# Minibinder variants against a bacterial DUF433 domain-containing protein

The starting design is a helical, 83-residue minibinder that lies across several loops and helices of its target, a bacterial DUF433 domain-containing protein. All structures and binding effects described here are computed, and none has been measured.

Target sequence: MATKALSRYVNRNPEILGGEPIITGTRTSVRAIVGLWRMGIMPEDILSHLPHLTLAQVFDALSFYLDNQGEINEYIENNRVPDELVHPSVKSVLSTL

Starting design: QNIDFKNVTPEDLEKEFPNFDDMAIMGLMAIKEKHPEALDALQKIAKAKKLEDLYKEAQKVMETIHSDINMDYGLLEFIKAVQ

Modelled complex:
Amino acid sequence: MATKALSRYVNRNPEILGGEPIITGTRTSVRAIVGLWRMGIMPEDILSHLPHLTLAQVFDALSFYLDNQGEINEYIENNRVPDELVHPSVKSVLSTL
Amino acid sequence: QNIDFKNVTPEDLEKEFPNFDDMAIMGLMAIKEKHPEALDALQKIAKAKKLEDLYKEAQKVMETIHSDINMDYGLLEFIKAVQ
């Protein structure tokens, strides 16, 4: 069931963001939605940062994350700017995202 | 690296930076719209030959945008893409 619908709004497309989980039809990754949520932003308020999404899409991405935490956490870590390359003035923003 | 941030479109960013997600694109467009005084610094980040010079210009942008989440994210994705 590799091509099965793992969720209603999330898929993987090798040509978009290297195949990481995205909201279907967009370039919005589950990783980005999860990043906002882990900062303490409520799902309803995530829409103020990603207004092209619906709340249903946001909740579906969070549900996908809860079932796939290892994979998504790995994407988060692999897309973080390494600390040794970051000037102190930008470092606090990276620790939040 | 050939992006003219004064005239940039979302499609220009998507083509030049294929690893940008929608949030990164939106963040850089917000900087262009709300903080045009920061665009010279963004241009210098793209052209920086030394990492120290890149971070110096990034600091100027960070101080200008006042920790807006989307603009911070866009800036960080841009730094990652050009270094």
């Amino acid at each position: 069931m590799a091509t099965k619908a793992l969720s209603r709004y999330v898929n993987r497309n090798p040509e978009i963001l290297g195949g990481e989980p995205i909201i279907t039809g967009t370039r919005t990754s589950v990783r980005a939605i999860v990043g906002l949520w882990r900062m303490g932003i409520m799902p309803e308020d995530i829409l103020s940062h990603l207004p092209h999404l619906t709340l249903a899409q946001v909740f579906d991405a969070l549900s996908f994350y809860l079932d796939n935490q290892g994979e998504i956490n790995e994407y988060i870590e692999n897309n973080r700017v390494p600390d040794e390359l970051v000037h102190p003035s930008v470092k606090s923003v990276l620790s939040t995202l | 690296q050939n992006i003219d941030f004064k005239n940039v479109t979302p499609e220009d960013l998507e083509k030049e930076f294929p690893n940008f997600d929608d949030m990164a694109i939106m963040g850089l467009m917000a900087i262009k719209e709300k903080h045009p005084e920061a665009l010279d610094a963004l241009q210098k980040i793209a052209k920086a030959k030394k990492l120290e010079d890149l971070y110096k210009e990034a600091q100027k942008v960070m101080e200008t945008i006042h920790s807006d989440i989307n603009m911070d994210y866009g800036l960080l994705e841009f730094i990652k893409a050009v270094q």

The binder's Glu14, the loop after it and Asp22 converge on target Arg27. Binder Met23 and Met26 in helix 2, with Ile69 and Asn70 in helix 5, cover a patch around target Leu36, Met39 and His49 to Pro51. Helices 4 and 5 also hold the target's C-terminal stretch, from Asn79 to Leu97.

Each mutant is made from, and compared with, the current lead, which is initially the starting design.

## I69P

I69P comes out far behind in the prediction. Binder Ile69 rests against target Met39 and His49, whereas the proline mutant cannot be placed reliably. Proline has less reach and no backbone NH, so it may both uncover this patch and distort helix 5.

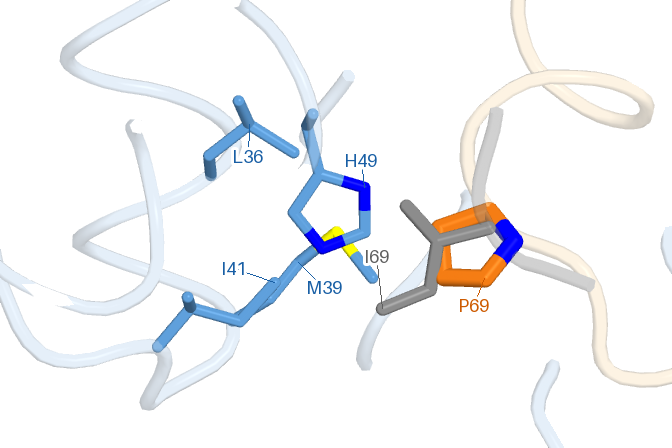
I69P beside target Leu36, Met39, Ile41 and His49, with the old side chain gray, the new one orange and target residues blue. Throughout, dashed lines are the polar contacts of just the one model drawn; the text goes by what most predictions agree on, which may be fewer bonds.

## E14D

E14D is predicted to weaken binding. Either acid in helix 1 touches target Arg27 and forms a salt bridge with it, so the contacts do not explain the difference. Glutamate's extra methylene may allow a more relaxed geometry.

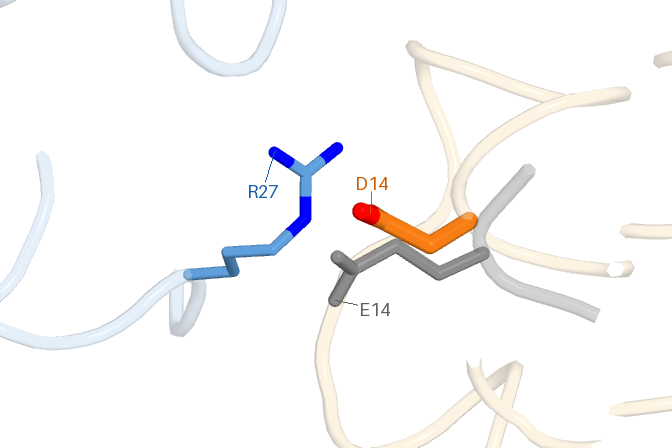
E14D next to target Arg27.

## D40E

D40E leaves predicted binding essentially unchanged and is not kept. Neither side chain at this helix 3 position has a lasting contact with the target, which fits the neutral result.

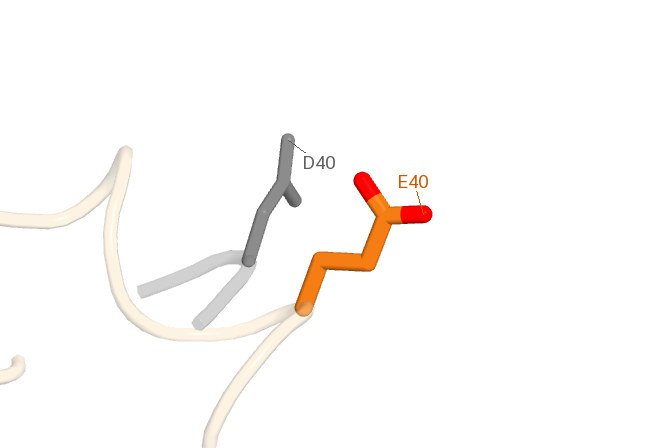
D40E, with no target residue near enough to draw.

## E14W + D22S + M26Q

The predicted effect of E14W + D22S + M26Q is strongly negative. In the lead, Glu14 pairs with target Arg27, Asp22 hydrogen-bonds to target Arg27, Thr28 and His52, and Met26 lies against target Pro51. The mutant has no dependable bound model. Removing both acids and a nonpolar side chain plausibly undermines this region, but the blame cannot be divided.

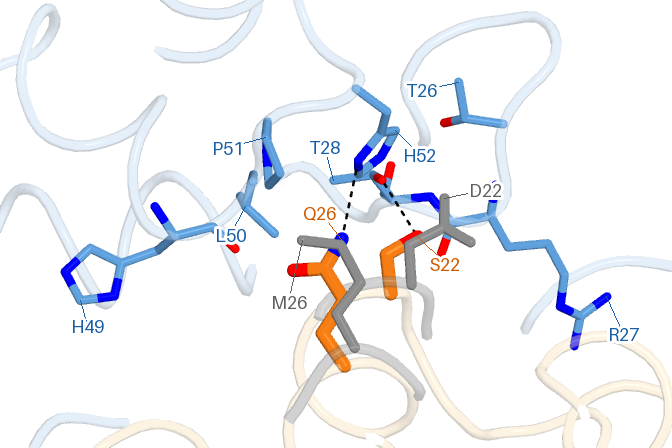
D22S and M26Q among target Thr26 to Thr28 and His49 to His52.

## D21N

With D21N, the modelled interaction gets weaker. This binder loop residue stays against target Leu17 and even gains a hydrogen bond to target Ser29. The lost negative charge may matter more, since the target's Arg27 and Arg31 are nearby.

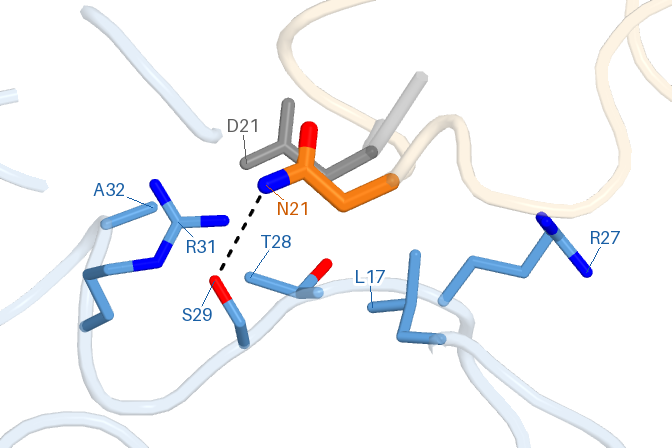
D21N with target Leu17, Arg27, Ser29 and Arg31.

## D22K

D22K is predicted to weaken binding severely. Binder Asp22 hydrogen-bonds to the target backbone at Arg27 and Thr28 and to the side chains of Thr28 and His52. Lysine's long, positive side chain cannot accept hydrogen bonds, probably explaining why no convincing complex emerges.

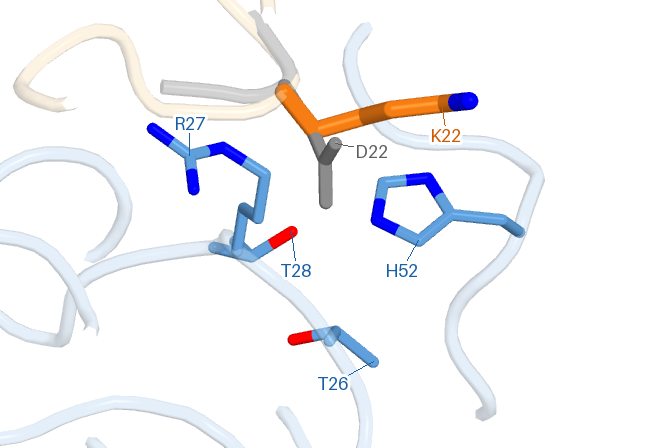
D22K near target Thr26, Arg27, Thr28 and His52.

## N70H

N70H falls far behind the current lead in the prediction. Binder Asn70 hydrogen-bonds to both the backbone and the side chain of target His49. The mutant's placement is uncertain, and a bulkier ring probably cannot reproduce the fit of the small amide.

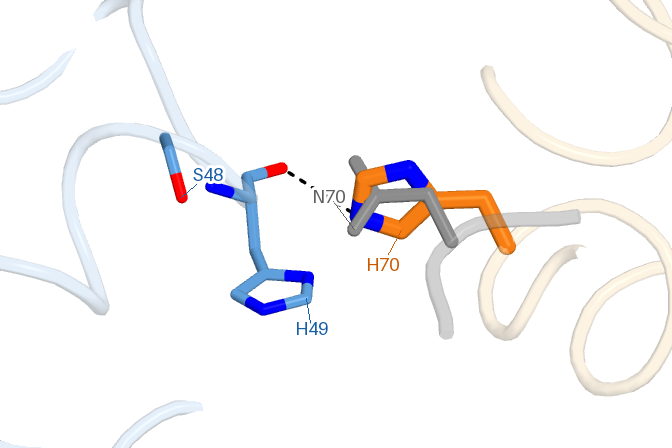
N70H beside target Ser48 and His49.

## M23V + M26V + Q59S

M23V + M26V + Q59S has a negative predicted effect. Binder Val23 keeps target Leu36 and Leu50 and adds Ala32. Position 26 shifts from target Pro51 to Leu50, and position 59 from target Ser89 to His87. Binder Asp22 and Asn70 both lose hydrogen bonding to the target backbone, suggesting that the shorter side chains together alter how the binder sits.

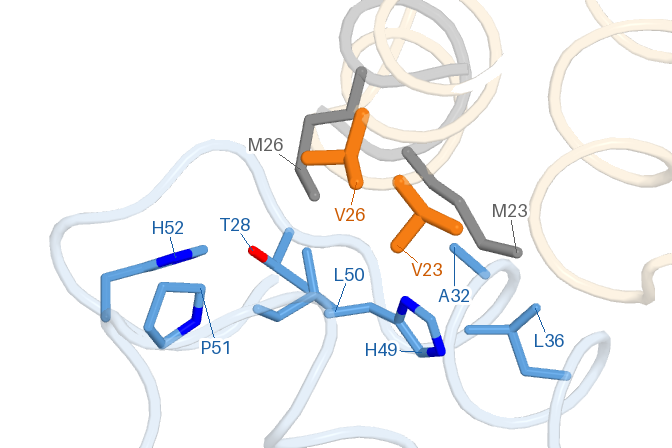
M23V and M26V facing target Ala32, Leu36, Leu50 and Pro51.

## F20L

F20L comes out ahead in the prediction and becomes the current lead. This loop residue keeps its backbone hydrogen bond to target Arg27. The gains lie elsewhere: binder Met23 and Tyr73 reach target Ala32, and binder Lys80 meets target Arg80. The smaller leucine may help indirectly, by letting the binder settle more closely.

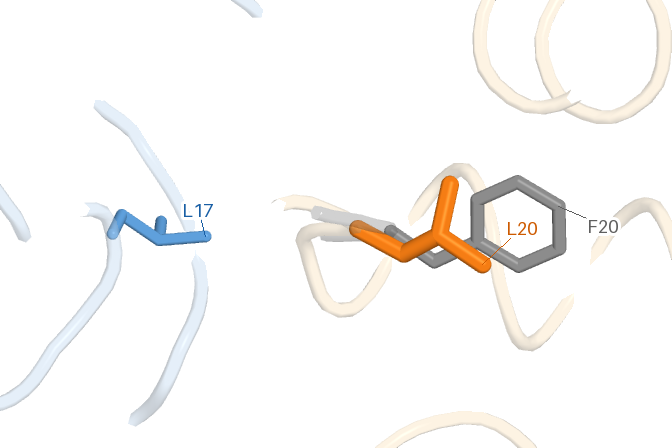
F20L near target Leu17.

## Y55K

Y55K makes little difference to predicted binding, so the lead stands. In helix 4, Tyr55 leans on target Leu85. Lysine preserves that contact, presumably through its aliphatic stem, and also touches target Glu84 and hydrogen-bonds to its backbone, without a net gain.

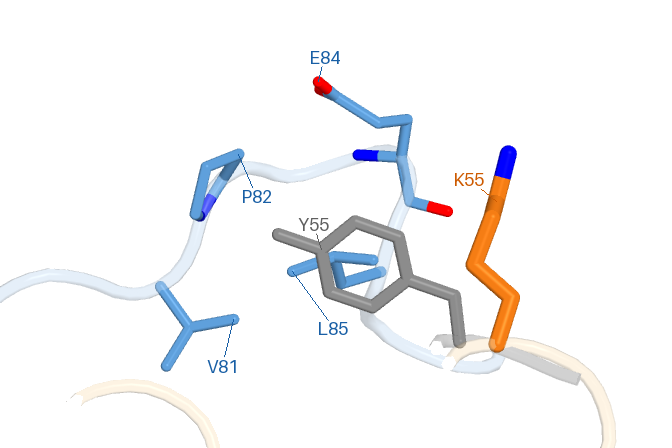
Y55K alongside target Val81, Pro82, Glu84 and Leu85.

## Y55A + I69L + L76G

The modelled interaction gets weaker with Y55A + I69L + L76G. Binder Leu69 adds target Leu36 to its neighbours, but Ala55 loses target Leu85, and Gly76 gives up target Val81 and only grazes Leu94. Reduced nonpolar contact and glycine's poor helix propensity are plausible causes, though neither is isolated.

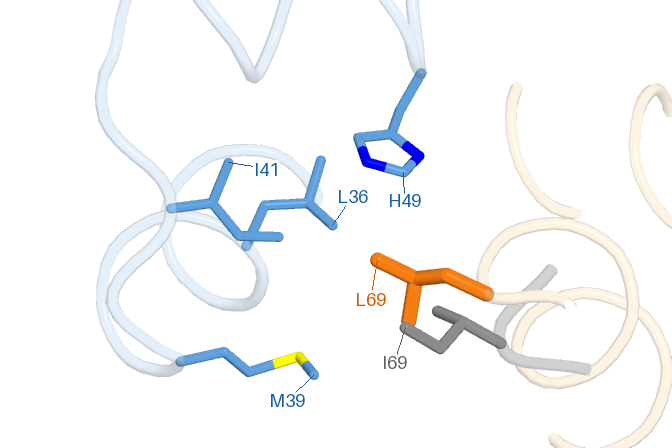
I69L against target Leu36, Met39, Ile41 and His49.

## E63R + I69S + M71I

E63R + I69S + M71I trails by a wide margin in the prediction. In the lead, Glu63 touches target His87, Ile69 covers target Met39 and His49, and Met71 makes no persistent target contact. The mutant lacks a trustworthy bound position. A small polar serine seems ill suited to Ile69's role, but the other mutations may contribute.

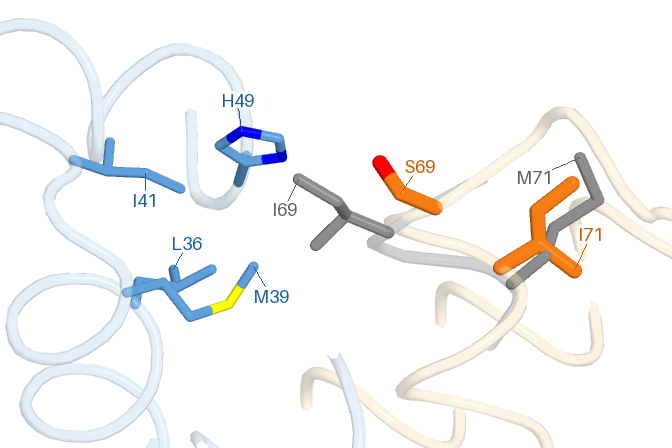
I69S and M71I, overlaid on the earlier design's pose, with target Leu36, Met39, Ile41 and His49.

## E77Q

E77Q is predicted to strengthen binding and is carried forward. This helix 5 residue trades a salt bridge with target Arg31 for hydrogen bonds to that arginine and the backbone of target Asn79. Binder Asp21 now pairs with Arg31. Binder Lys80 no longer sits close to the arginine's like charge, although it loses its own bond to Asn79. A better arrangement of charges may account for the gain.

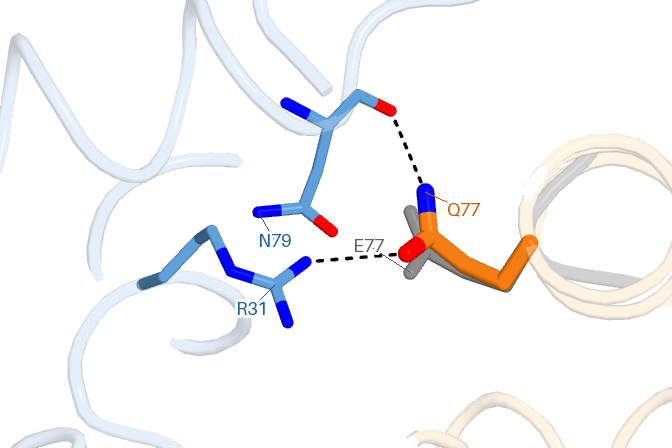
E77Q with target Arg31 and Asn79.

## D21Q + S67N + D72F

D21Q + S67N + D72F has a large negative predicted effect. The lead's Asp21 engages target Leu17, Ser29 and Arg31, its Asp72 touches target Leu94, and its loop residue Ser67 has no stable target partner. The mutant cannot be positioned with confidence. Losing the charge at 21 fits the D21N result, though a bulky Phe72 could also interfere.

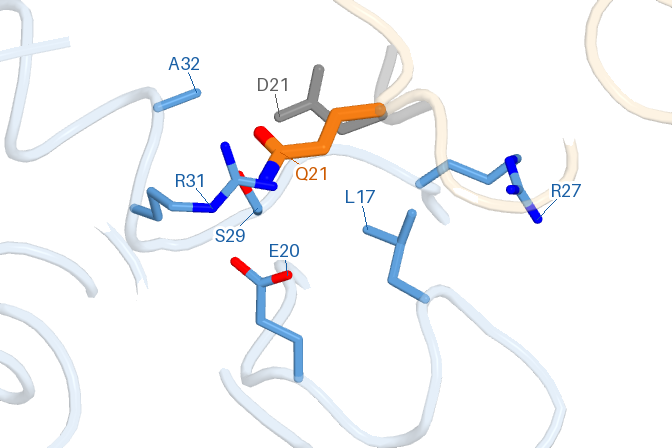
D21Q, overlaid on the earlier design's pose, near target Leu17, Arg27, Ser29 and Arg31.

## Y55K + D72V + L76S

With Y55K + D72V + L76S, the modelled interaction gets stronger, and this mutant becomes the current lead. Where binder Asp72 touches only target Leu94, valine also reaches Val90 and Val93. Binder Lys55 keeps target Leu85, while Ser76 keeps target Leu94 but loses Val81. Binder Leu54 and Gln59 gain contact with Leu85, and Asp21 loses its salt bridge to target Arg31.

Replacing a charge with valine on this nonpolar surface is a plausible source of the gain, especially as Y55K alone is neutral in an earlier lead. No mutant separates D72V from L76S, however.

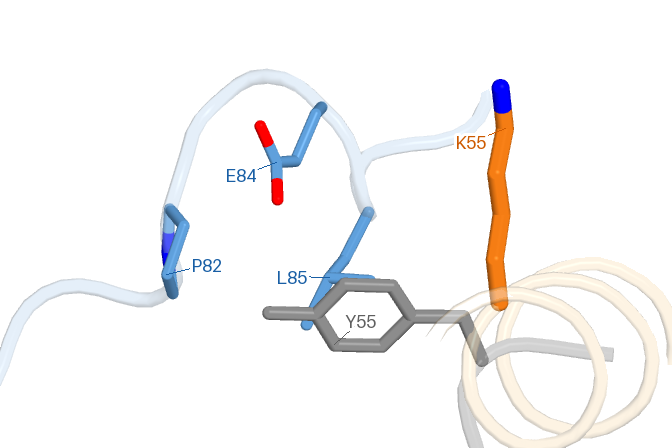
Y55K next to target Pro82, Glu84 and Leu85.

## M26F + M62Y + S76L

M26F + M62Y + S76L comes out behind in the prediction. Binder position 26 moves from target Pro51 to His52, Tyr62 swaps packing against target Leu85 for a hydrogen bond to its backbone, and Leu76 regains target Val81. Binder Gln59 loses its bonds to the target backbone at Leu85 and Val86. Rigid rings may fit less well than flexible methionines, but the individual effects are unresolved.

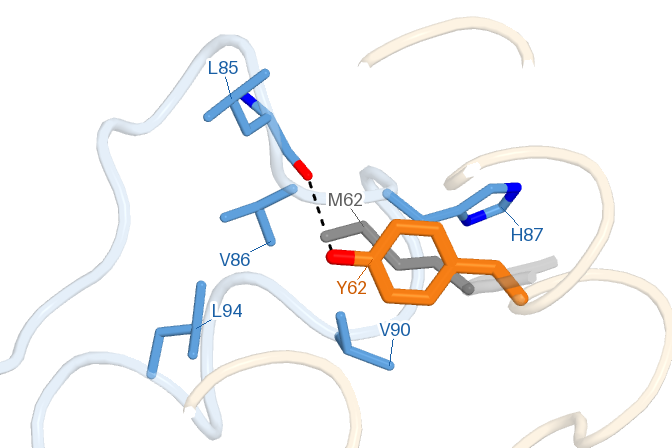
M62Y among target Leu85, Val86, His87, Val90 and Leu94.

## N19T

N19T is about level with the current lead in the prediction and is not adopted. The binder's loop asparagine only brushes target Leu17 and Arg31, and threonine brushes Leu17 alone, so little seems to be at stake.

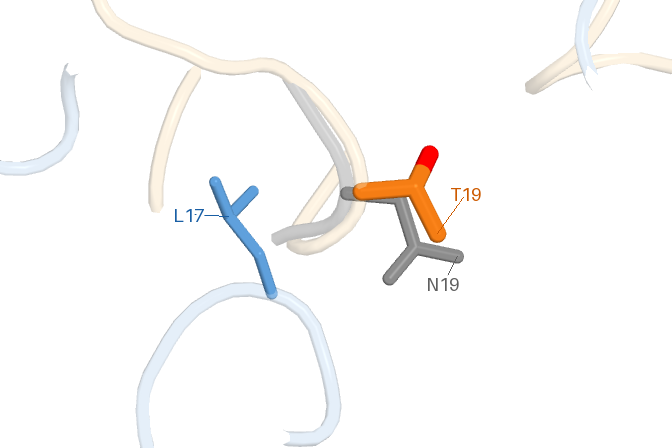
N19T near target Leu17.

## D21N in the current lead

In this background, D21N is predicted to weaken binding greatly. Binder Asn21 retains target Leu17 and the hydrogen bond to target Ser29, but fits less snugly against that serine. Farther away, binder Gln59 loses contacts with target Leu85 and Val86. This lead has no salt bridge at 21 to break, so longer-range attraction to the target's arginines may explain why aspartate is preferred in both backgrounds. The local contacts do not explain the size of the drop.

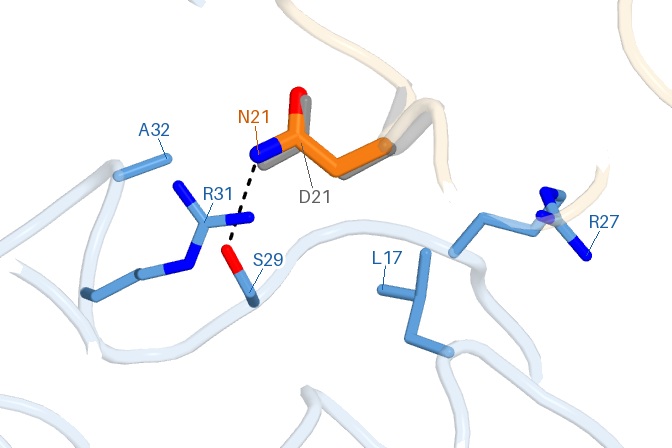
D21N beside target Leu17, Arg27, Ser29, Arg31 and Ala32.

## F20L + Y55K + D72V + L76S + E77Q

The best design of the series carries these mutations. It comes out far ahead of the start in the prediction, and its interface is modelled with confidence.

Final design: QNIDFKNVTPEDLEKEFPNLDDMAIMGLMAIKEKHPEALDALQKIAKAKKLEDLKKEAQKVMETIHSDINMVYGLSQFIKAVQ

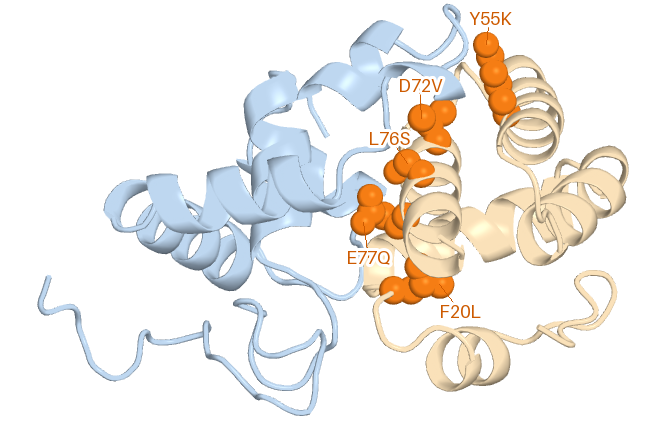
The whole final complex, with the target pale blue, the binder pale orange and side chains that differ from the start as orange spheres.

## What the predictions favor

Around target Arg27 to Arg31, the predictions favor precisely placed acids on the binder: glutamate at 14 and aspartate at 21 and 22. More negative charge is not always preferred, since neutral glutamine at 77 outperforms glutamate beside target Arg31. Leucine is favored over phenylalanine at binder position 20, which contacts the target through its backbone.

On the patch around target Leu36 and His49 to Pro51, the favored binder keeps methionines at 23 and 26, isoleucine at 69 and a hydrogen-bonding asparagine at 70. Along target Leu85 to Leu94, it offers nonpolar Met62 and Val72, with Gln59 bonding to the target backbone. Support for positions 23, 26, 59, 62 and 72 comes only from combined mutations, as does that for serine at 76. Binder positions 19, 40 and 55 tolerate the single mutations tried.

The predictions argue most clearly against shortening the binder's Glu14, neutralizing Asp21, or placing lysine at 22, proline at 69 or histidine at 70.